# Changes to a minibinder against an Archaeoglobales CASTOR ACT domain

## The starting design

The starting design was a 70-residue minibinder modelled against a CASTOR ACT domain-containing protein from Archaeoglobales. All structures and binding effects described here were predicted computationally, and none was measured.

Target sequence: MIEFVGEEIEIHPERFAVVKLRSLPDVNYVAVVRNKYYEVVMPEKELVKLEKFVECETGYRLITLDINVPLDVVGYISKVSSALANAKVPILILSLYTDRILVKEEFLDKALSVLKELGFKVRR

Starting binder sequence: QNERPYDIKITINGEAKTISSEEELLAFAKEQGLSEDKREIAIYLARIKQKMKENGELEEGDPLTATVSN

Folding the sequences together gives this model.
Amino acid sequence: MIEFVGEEIEIHPERFAVVKLRSLPDVNYVAVVRNKYYEVVMPEKELVKLEKFVECETGYRLITLDINVPLDVVGYISKVSSALANAKVPILILSLYTDRILVKEEFLDKALSVLKELGFKVRR
Amino acid sequence: QNERPYDIKITINGEAKTISSEEELLAFAKEQGLSEDKREIAIYLARIKQKMKENGELEEGDPLTATVSN
Repeated sequence: MIEFVGEEIEIHPERFAVVKLRSLPDVNYVAVVRNKYYEVVMPEKELVKLEKFVECETGYRLITLDINVPLDVVGYISKVSSALANAKVPILILSLYTDRILVKEEFLDKALSVLKELGFKVRR
Repeated sequence: QNERPYDIKITINGEAKTISSEEELLAFAKEQGLSEDKREIAIYLARIKQKMKENGELEEGDPLTATVSN
């Protein structure tokens, strides 16, 4: 079943950390969710800029789904996440204007295999 | 002398351990197969937590934890 023929994915070369913070540091982050804490996604290389943190988890890889679908497409992220779940690949979803997912390094190859079966192509 | 004991819980490649020194942290990281660049990250994060503990900057209920993996 190929649903995303002609759509590309980008595998970011950097490794990322997910960090819980009480204040937003001056780092080169790629995502921030603010609630009781700042929950921040940043390249691991940015961790040396931290002076404080509450929690930190390293070893993530970032995948951007370069999806160009019609406005009336419903449930495309559900199809992606369901396929990954069926393959037992844990993900974190960062979907705003750009659809991105985080996977642990050890799951990257399996995640890529699933995405390719859905029709995605890896951007060179 | 690294006499000031850590009491930092760290998870490395899926295994958790409470470490009491940087020497113990490095030994644990090597035992768990953590790559060299990640060992430096683990030490840095542990140092931050130790410094926060010493400075009274840990809030009630805050974990003395970090998770580092390849």

The binder's second helix lay across the target's L47, V48, L50 and F53, with binder K38 forming a salt bridge to target E44. The following loop met target K52 and R22, and the binder's third strand paired with the target backbone at C56 and T58. All changes were made to the binder, each time starting from the best design so far.

## Trial 1: Y44L and E57D

Helix residue Y44 packed against target L47 and V48 and hydrogen-bonded to the nearby backbone, while loop residue E57 formed a salt bridge with target K52. For binding to the target, Y44L with E57D was predicted to be beneficial, and both were kept. L44 retained the packing without the hydrogen bonds, and D57 added packing to its salt bridge. A compact hydrophobic side chain apparently sufficed at position 44, although either change could account for the gain.

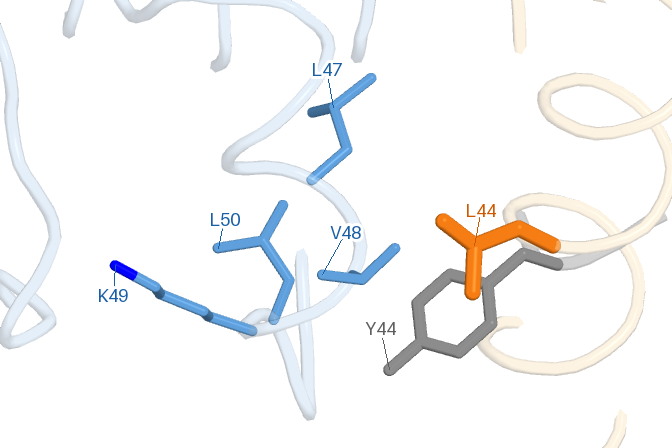
Y44L beside target L47, V48 and L50, with the old side chain gray, the new one orange and target residues blue. Here and below, any dashes link polar atoms that lie close in one sampled model; a bond that most other predictions lack is treated as absent in the text.

## Trial 2: L44D and S69T

L44 rested on target L47 and V48, and S69, near the binder's end, hydrogen-bonded to target T58 and K104. The computed outcome of L44D with S69T was a large loss of binding, and the pair was discarded. T69 preserved the hydrogen bonds, but D44 only grazed V48. A short, charged side chain on a hydrophobic patch was the likelier cause.

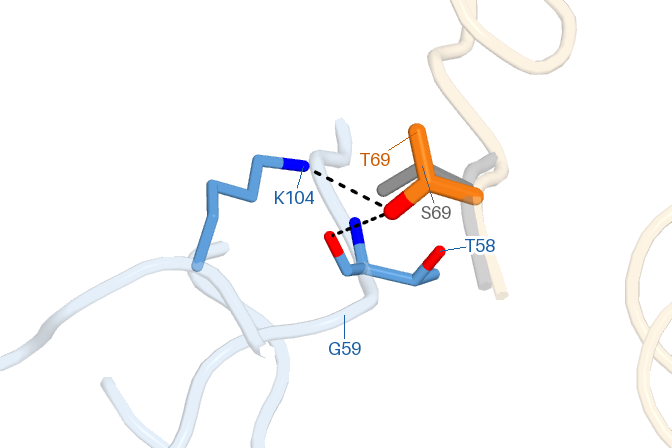
S69T with target T58, G59 and K104.

## Trial 3: K38D and M52E

On the helix, K38 paired with target E44 near the like-charged R15, and M52 packed against target K52. The K38D/M52E mutant looked like a large step backward in the prediction and was dropped. It could not be placed reliably on the target. Aspartate may have been repelled by E44, though the loss of methionine's packing could also have mattered.

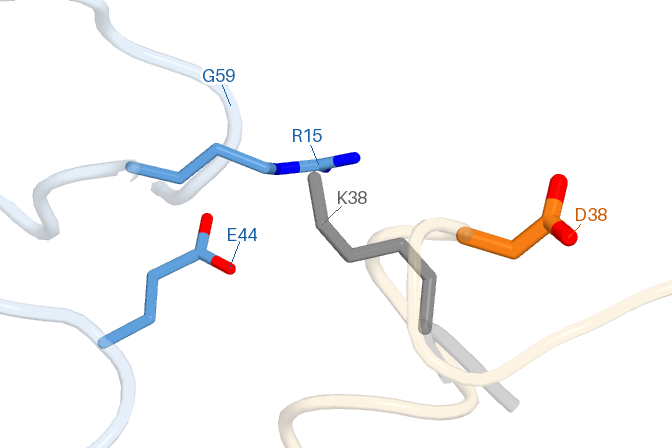
K38D with target R15, E44 and G59.

## Trial 4: L44R and K49M

L44 covered target L47 and V48, while helix residue K49 touched target F53 and hydrogen-bonded to the backbone of F53 and V54. According to the prediction, L44R with K49M made the binder about as good at holding the target, so neither was adopted. R44 reached only V48, and M49 kept just the F53 packing. New polar contacts from the binder's loop may have offset these losses.

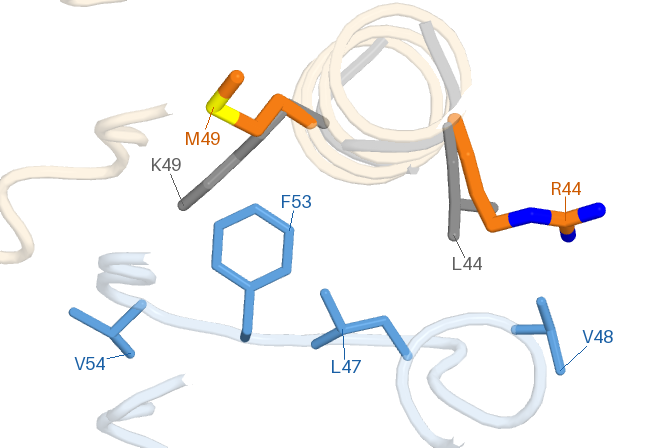
K49M and L44R with target L47, V48, F53 and V54.

## Trial 5: K38H and D62N

K38 formed its salt bridge with target E44, and loop residue D62 paired with target R22 and touched V54. K38H with D62N probably made little difference to predicted binding and was not retained. H38 hydrogen-bonded to E44 and packed against target R15. N62 had no stable contact, but binder E59 formed a salt bridge with R22, possibly compensating.

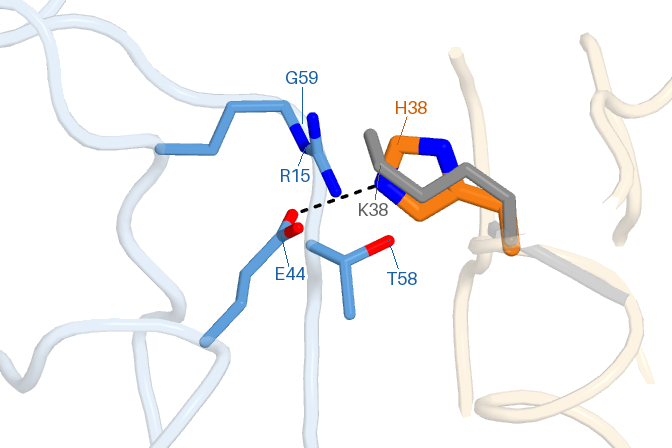
K38H with target R15, E44, T58 and G59.

## Trial 6: K38P and K49L

These helix lysines contacted target E44 and the F53–V54 stretch, respectively. For predicted binding, K38P with K49L was strongly detrimental, and both were rejected. No dependable binding arrangement emerged. Proline cannot form the salt bridge and tends to disturb helices, making it the more plausible cause.

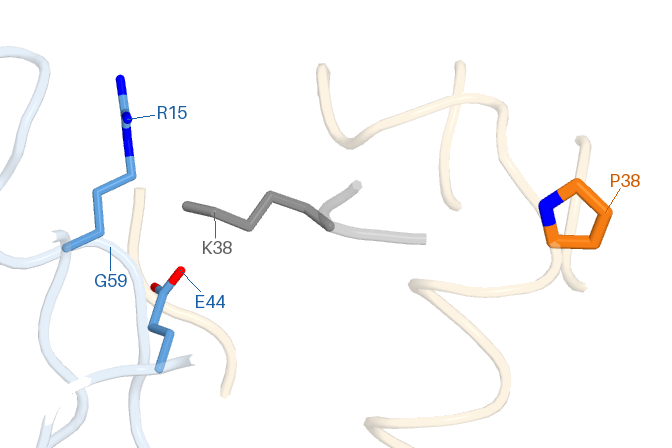
K38P laid onto the earlier design's pose, with target R15, E44 and G59.

## Trial 7: K38R and D62E

K38 and D62 formed salt bridges with target E44 and R22, respectively. The modelled outcome of K38R with D62E was a gain in binding, and this became the best design so far. Both bridges survived, R38 packed against target R15 despite their like charges, and binder E59 also paired with R22. Some contacts elsewhere were lost, but the longer side chains may have reached their partners more comfortably.

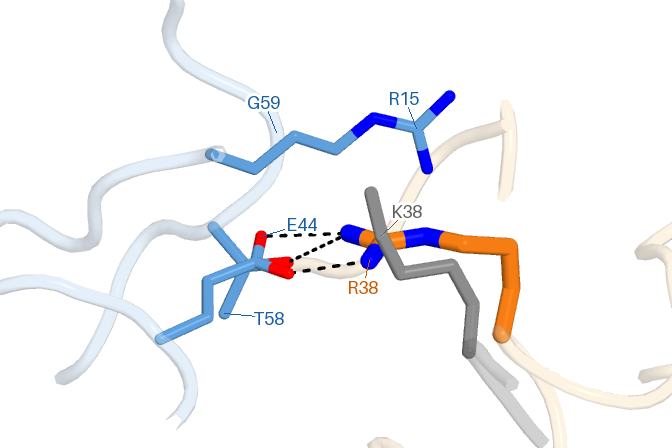
K38R with target R15, E44, T58 and G59.

## Trial 8: L45Y and E62D

Helix residue L45 packed against target F53 and C56, and E62 paired with target R22. The L45Y/E62D mutant was predicted to be a major setback and was set aside. Y45 lost F53, lying against target L47, C56 and T58, while D62 made no lasting contact. Because aspartate had served at position 62 in earlier designs, a poorly fitting tyrosine probably explained much of the loss.

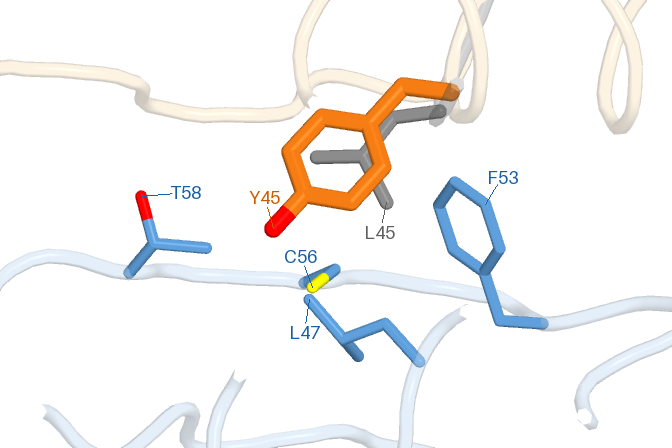
L45Y with target L47, F53, C56 and T58.

## Trial 9: I48W and N70E

Helix residue I48 sat against target L50, K52 and F53, whereas the terminal N70 only brushed target R15 and E105. According to the prediction, I48W with N70E made the binder far worse at holding the target, and the pair was dropped. The binder's placement became uncertain. Tryptophan may have been too bulky here, although the added negative charge could have contributed.

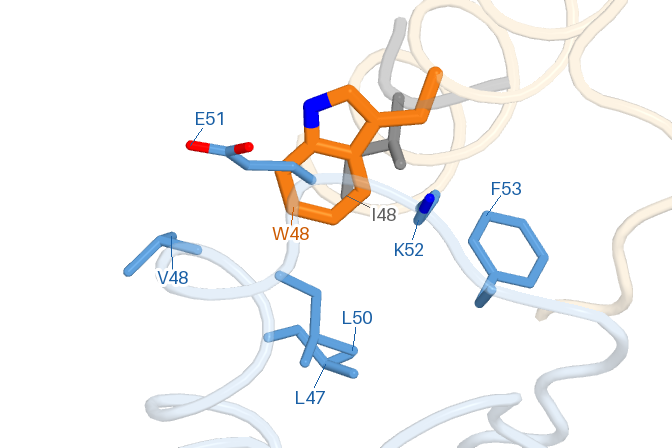
I48W with target L47, V48, L50, E51, K52 and F53.

## Trial 10: L45W and N70M

L45 contacted target F53 and C56, while N70 lay at the fringe of the interface. L45W with N70M greatly impaired modelled binding and was not kept. No convincing complex was obtained. Together with the tyrosine variant, this suggested that position 45 had little room for a large ring.

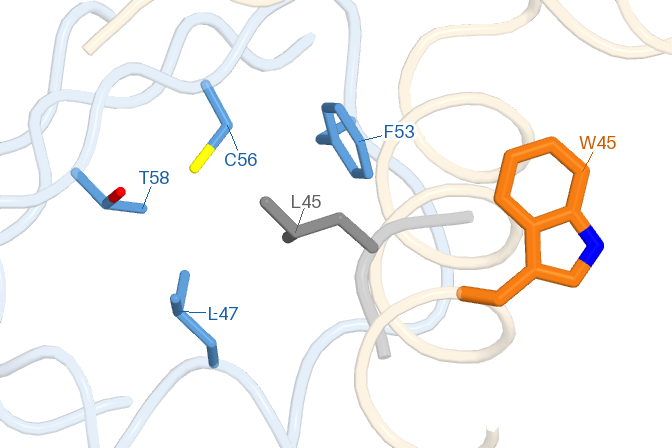
L45W laid onto the earlier design's pose, with target L47, F53, C56 and T58.

## Trial 11: R38K and P63F

R38 paired with target E44 and packed against R15, and loop residue P63 lightly touched target V54. For binding to the target, R38K with P63F was computed to be detrimental, so both were discarded. K38 kept the salt bridge but lost the R15 packing, and F63 gained no real contact. Either that lost packing or a loop loosened by removing proline could explain the decline.

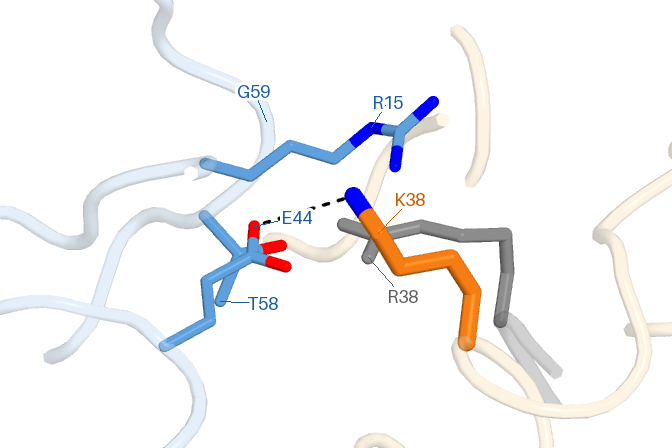
R38K with target R15, E44, T58 and G59.

## Trial 12: R38E and L64V

R38 supplied the positive partner for target E44, while loop residue L64 made marginal contact with target V54. The predicted outcome of R38E with L64V was a severe loss of binding, and neither was retained. The variant found no well-defined position on the target. As with K38D, an acid facing E44 was the likely problem.

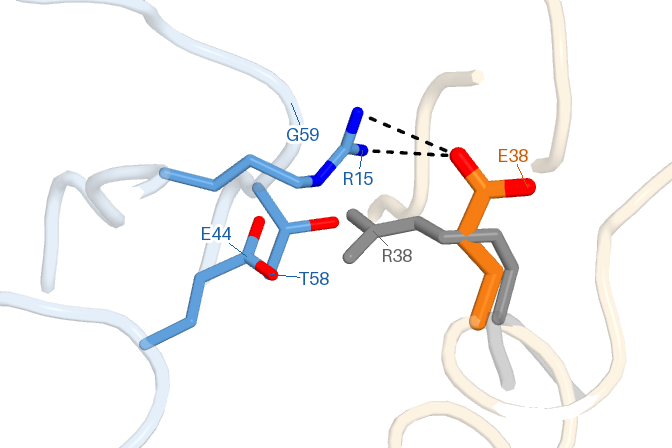
R38E with target R15, E44, T58 and G59.

## Trial 13: L45E and M52F

L45 lay against target F53 and C56, and M52 against target K52. The L45E/M52F mutant looked much weaker in the model and was rejected. Its contacts could not be assigned with confidence. Burying a charge at position 45 would be costly, but a rigid ring at 52 may also have fitted badly.

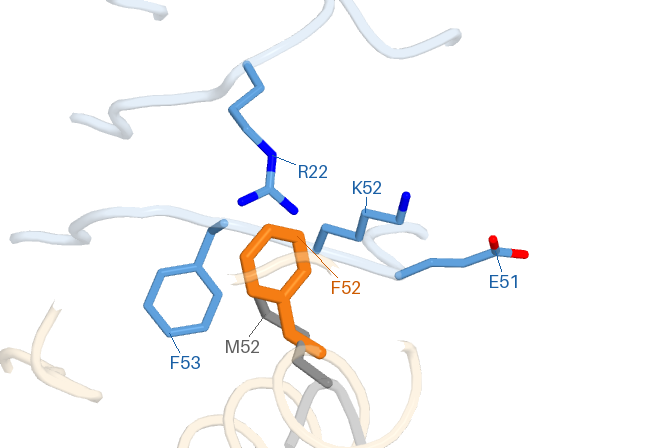
M52F laid onto the earlier design's pose, with target R22, E51, K52 and F53.

## Trial 14: I48K and M52Q

I48 packed against target L50, K52 and F53, with M52 also touching K52. According to the prediction, I48K with M52Q made the binder worse at holding the target, and the pair was not adopted. K48 packed against target V48, L50 and F53, Q52 still touched K52, and both hydrogen-bonded to the target backbone. The contacts did not readily explain the loss.

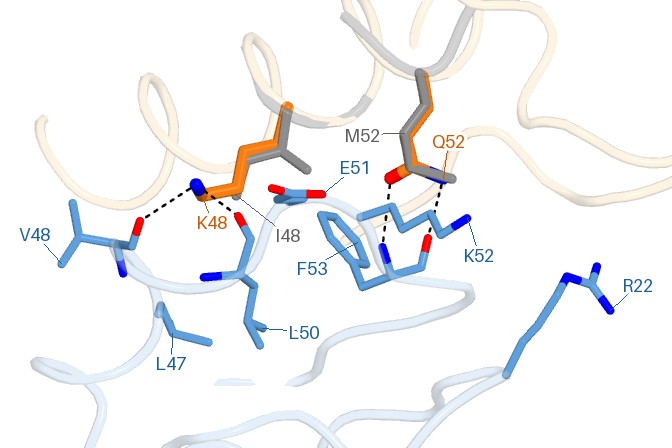
I48K and M52Q with target R22, L47, V48, L50, E51, K52 and F53.

## Trial 15: D37N and E62T

Helix residue D37 scarcely reached target R15, and E62 formed a salt bridge with target R22. D37N with E62T sharply reduced predicted binding and was dropped. No reliable bound structure resulted. Both changes removed an acid near a target arginine, but D62N had been tolerated in trial 5, so lost charge at 62 was an incomplete explanation.

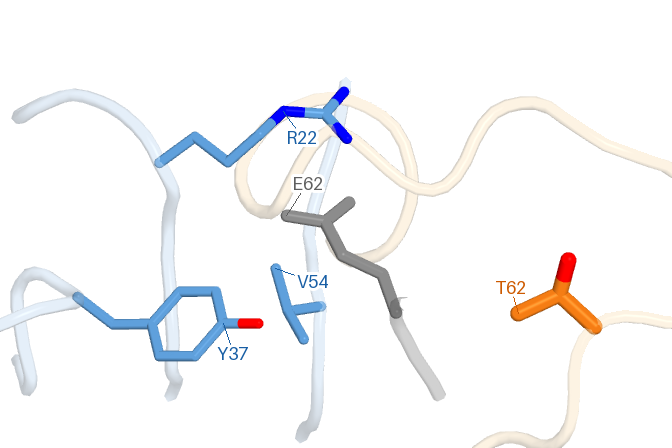
E62T laid onto the earlier design's pose, with target R22, Y37 and V54.

## Trial 16: K49M and T67S

K49 touched target F53 and hydrogen-bonded to the adjacent backbone, while strand residue T67 paired with target C56 and T58 and packed against E57. For modelled binding, K49M with T67S was beneficial, giving a new best design so far. M49 kept only the F53 packing, S67 preserved the strand contacts, and binder S69 regained a hydrogen bond to target K104. Methionine may suit the aromatic surface, but K49M had brought no net gain alongside L44R, so the credit remained uncertain.

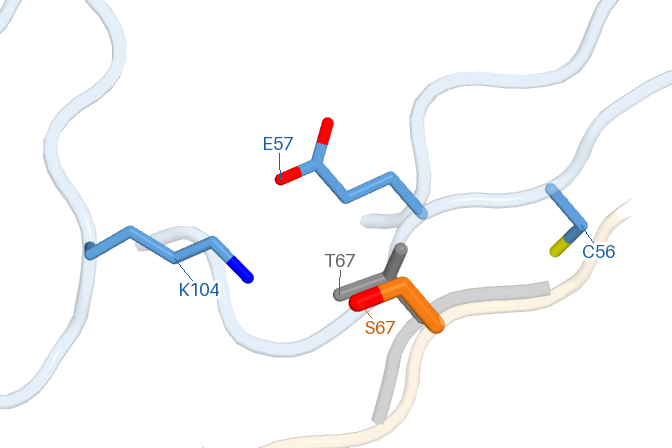
T67S with target C56, E57 and K104.

## Trial 17: K9R and I48K

K9, in the first strand, had no persistent target contact, and I48 now packed against target L50 and F53. The computed outcome of K9R with I48K was no real change in binding, and the best design so far was retained. R9 also stayed out of the interface. K48 lost F53 but packed against target V48 and L50 and hydrogen-bonded to their backbone, apparently an even exchange.

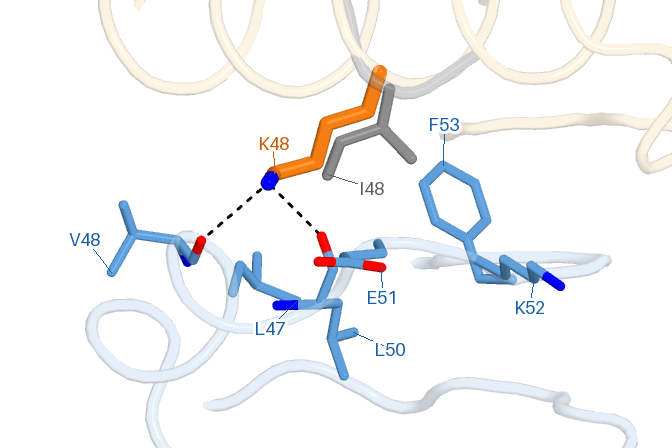
I48K with target L47, V48, L50, E51, K52 and F53.

## Trial 18: I48K and M52Q

The changes of trial 14 were now applied to the design carrying M49 and S67, in which I48 touched target L50 and F53, and M52 touched target K52 and F53. The mutant looked about level in the prediction and was not kept. K48 and Q52 made the same contacts as in trial 14. The milder outcome suggested that their effect depended on the surrounding sequence.

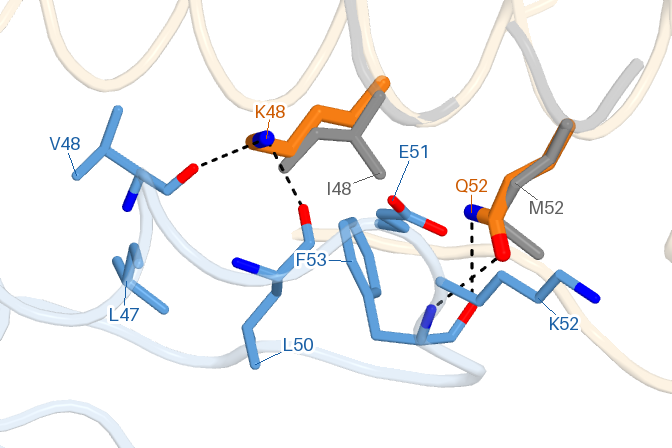
I48K and M52Q with target L47, V48, L50, E51, K52 and F53.

## Trial 19: Y6E and M52Q

Loop residue Y6 made no stable target contact, while M52 packed against target K52 and F53. According to the prediction, Y6E with M52Q left the binder essentially no better or worse at holding the target, and neither was adopted. E6 likewise made no stable contact. Q52 kept the K52 packing and traded packing on F53 for a hydrogen bond to its backbone, which may have balanced out.

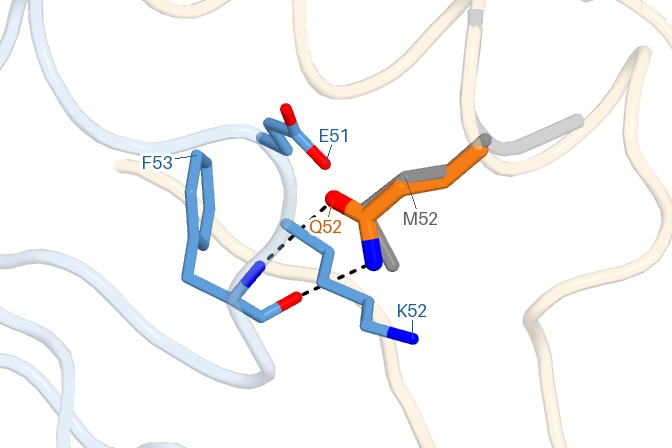
M52Q with target E51, K52 and F53.

## The final design

The best design overall came from trial 16 and carried K38R, Y44L, K49M, E57D, D62E and T67S. It was predicted to bind far better than the starting design, with a confidently modelled interface.

Final binder sequence: QNERPYDIKITINGEAKTISSEEELLAFAKEQGLSEDRREIAILLARIMQKMKENGDLEEGEPLTASVSN

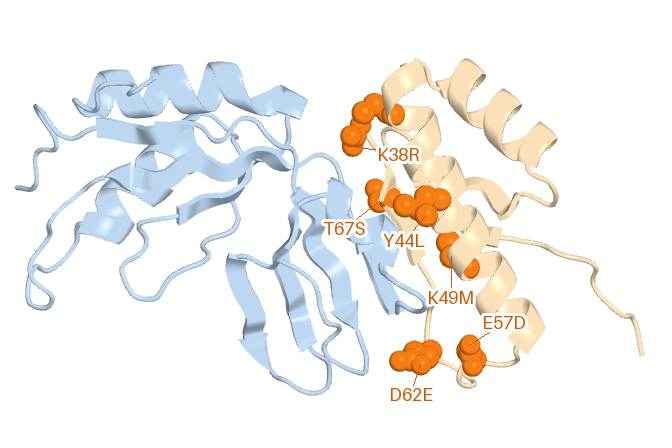
The final complex, with the target pale blue, the binder pale orange and side chains that differ from the start shown as orange spheres.

## What the target wants from a binder

The predictions favored a helix presenting medium-sized hydrophobic side chains: L44 on target L47 and V48, L45 on target F53 and C56, and I48, M49 and M52 around target F53. Lysine at 48 and glutamine at 52 were tolerated in the final background, but offered no advantage.

Around this core, they favored arginine at binder position 38 facing target E44, D57 beside target K52, and the acids E59 and E62 facing target R22. Binder residues 65 to 67 paired with the target backbone at V54, C56 and T58, with serine suitable at 67, and binder S69 hydrogen-bonded to target K104.

Because changes were tested in pairs, individual effects remained inferences. With that limit, the predictions argued against acids or proline at binder position 38, acids at 44 or 45, and large aromatic rings at 45 or 48. Glutamate or phenylalanine at 52 and threonine at 62 also appeared only in designs predicted to bind much worse.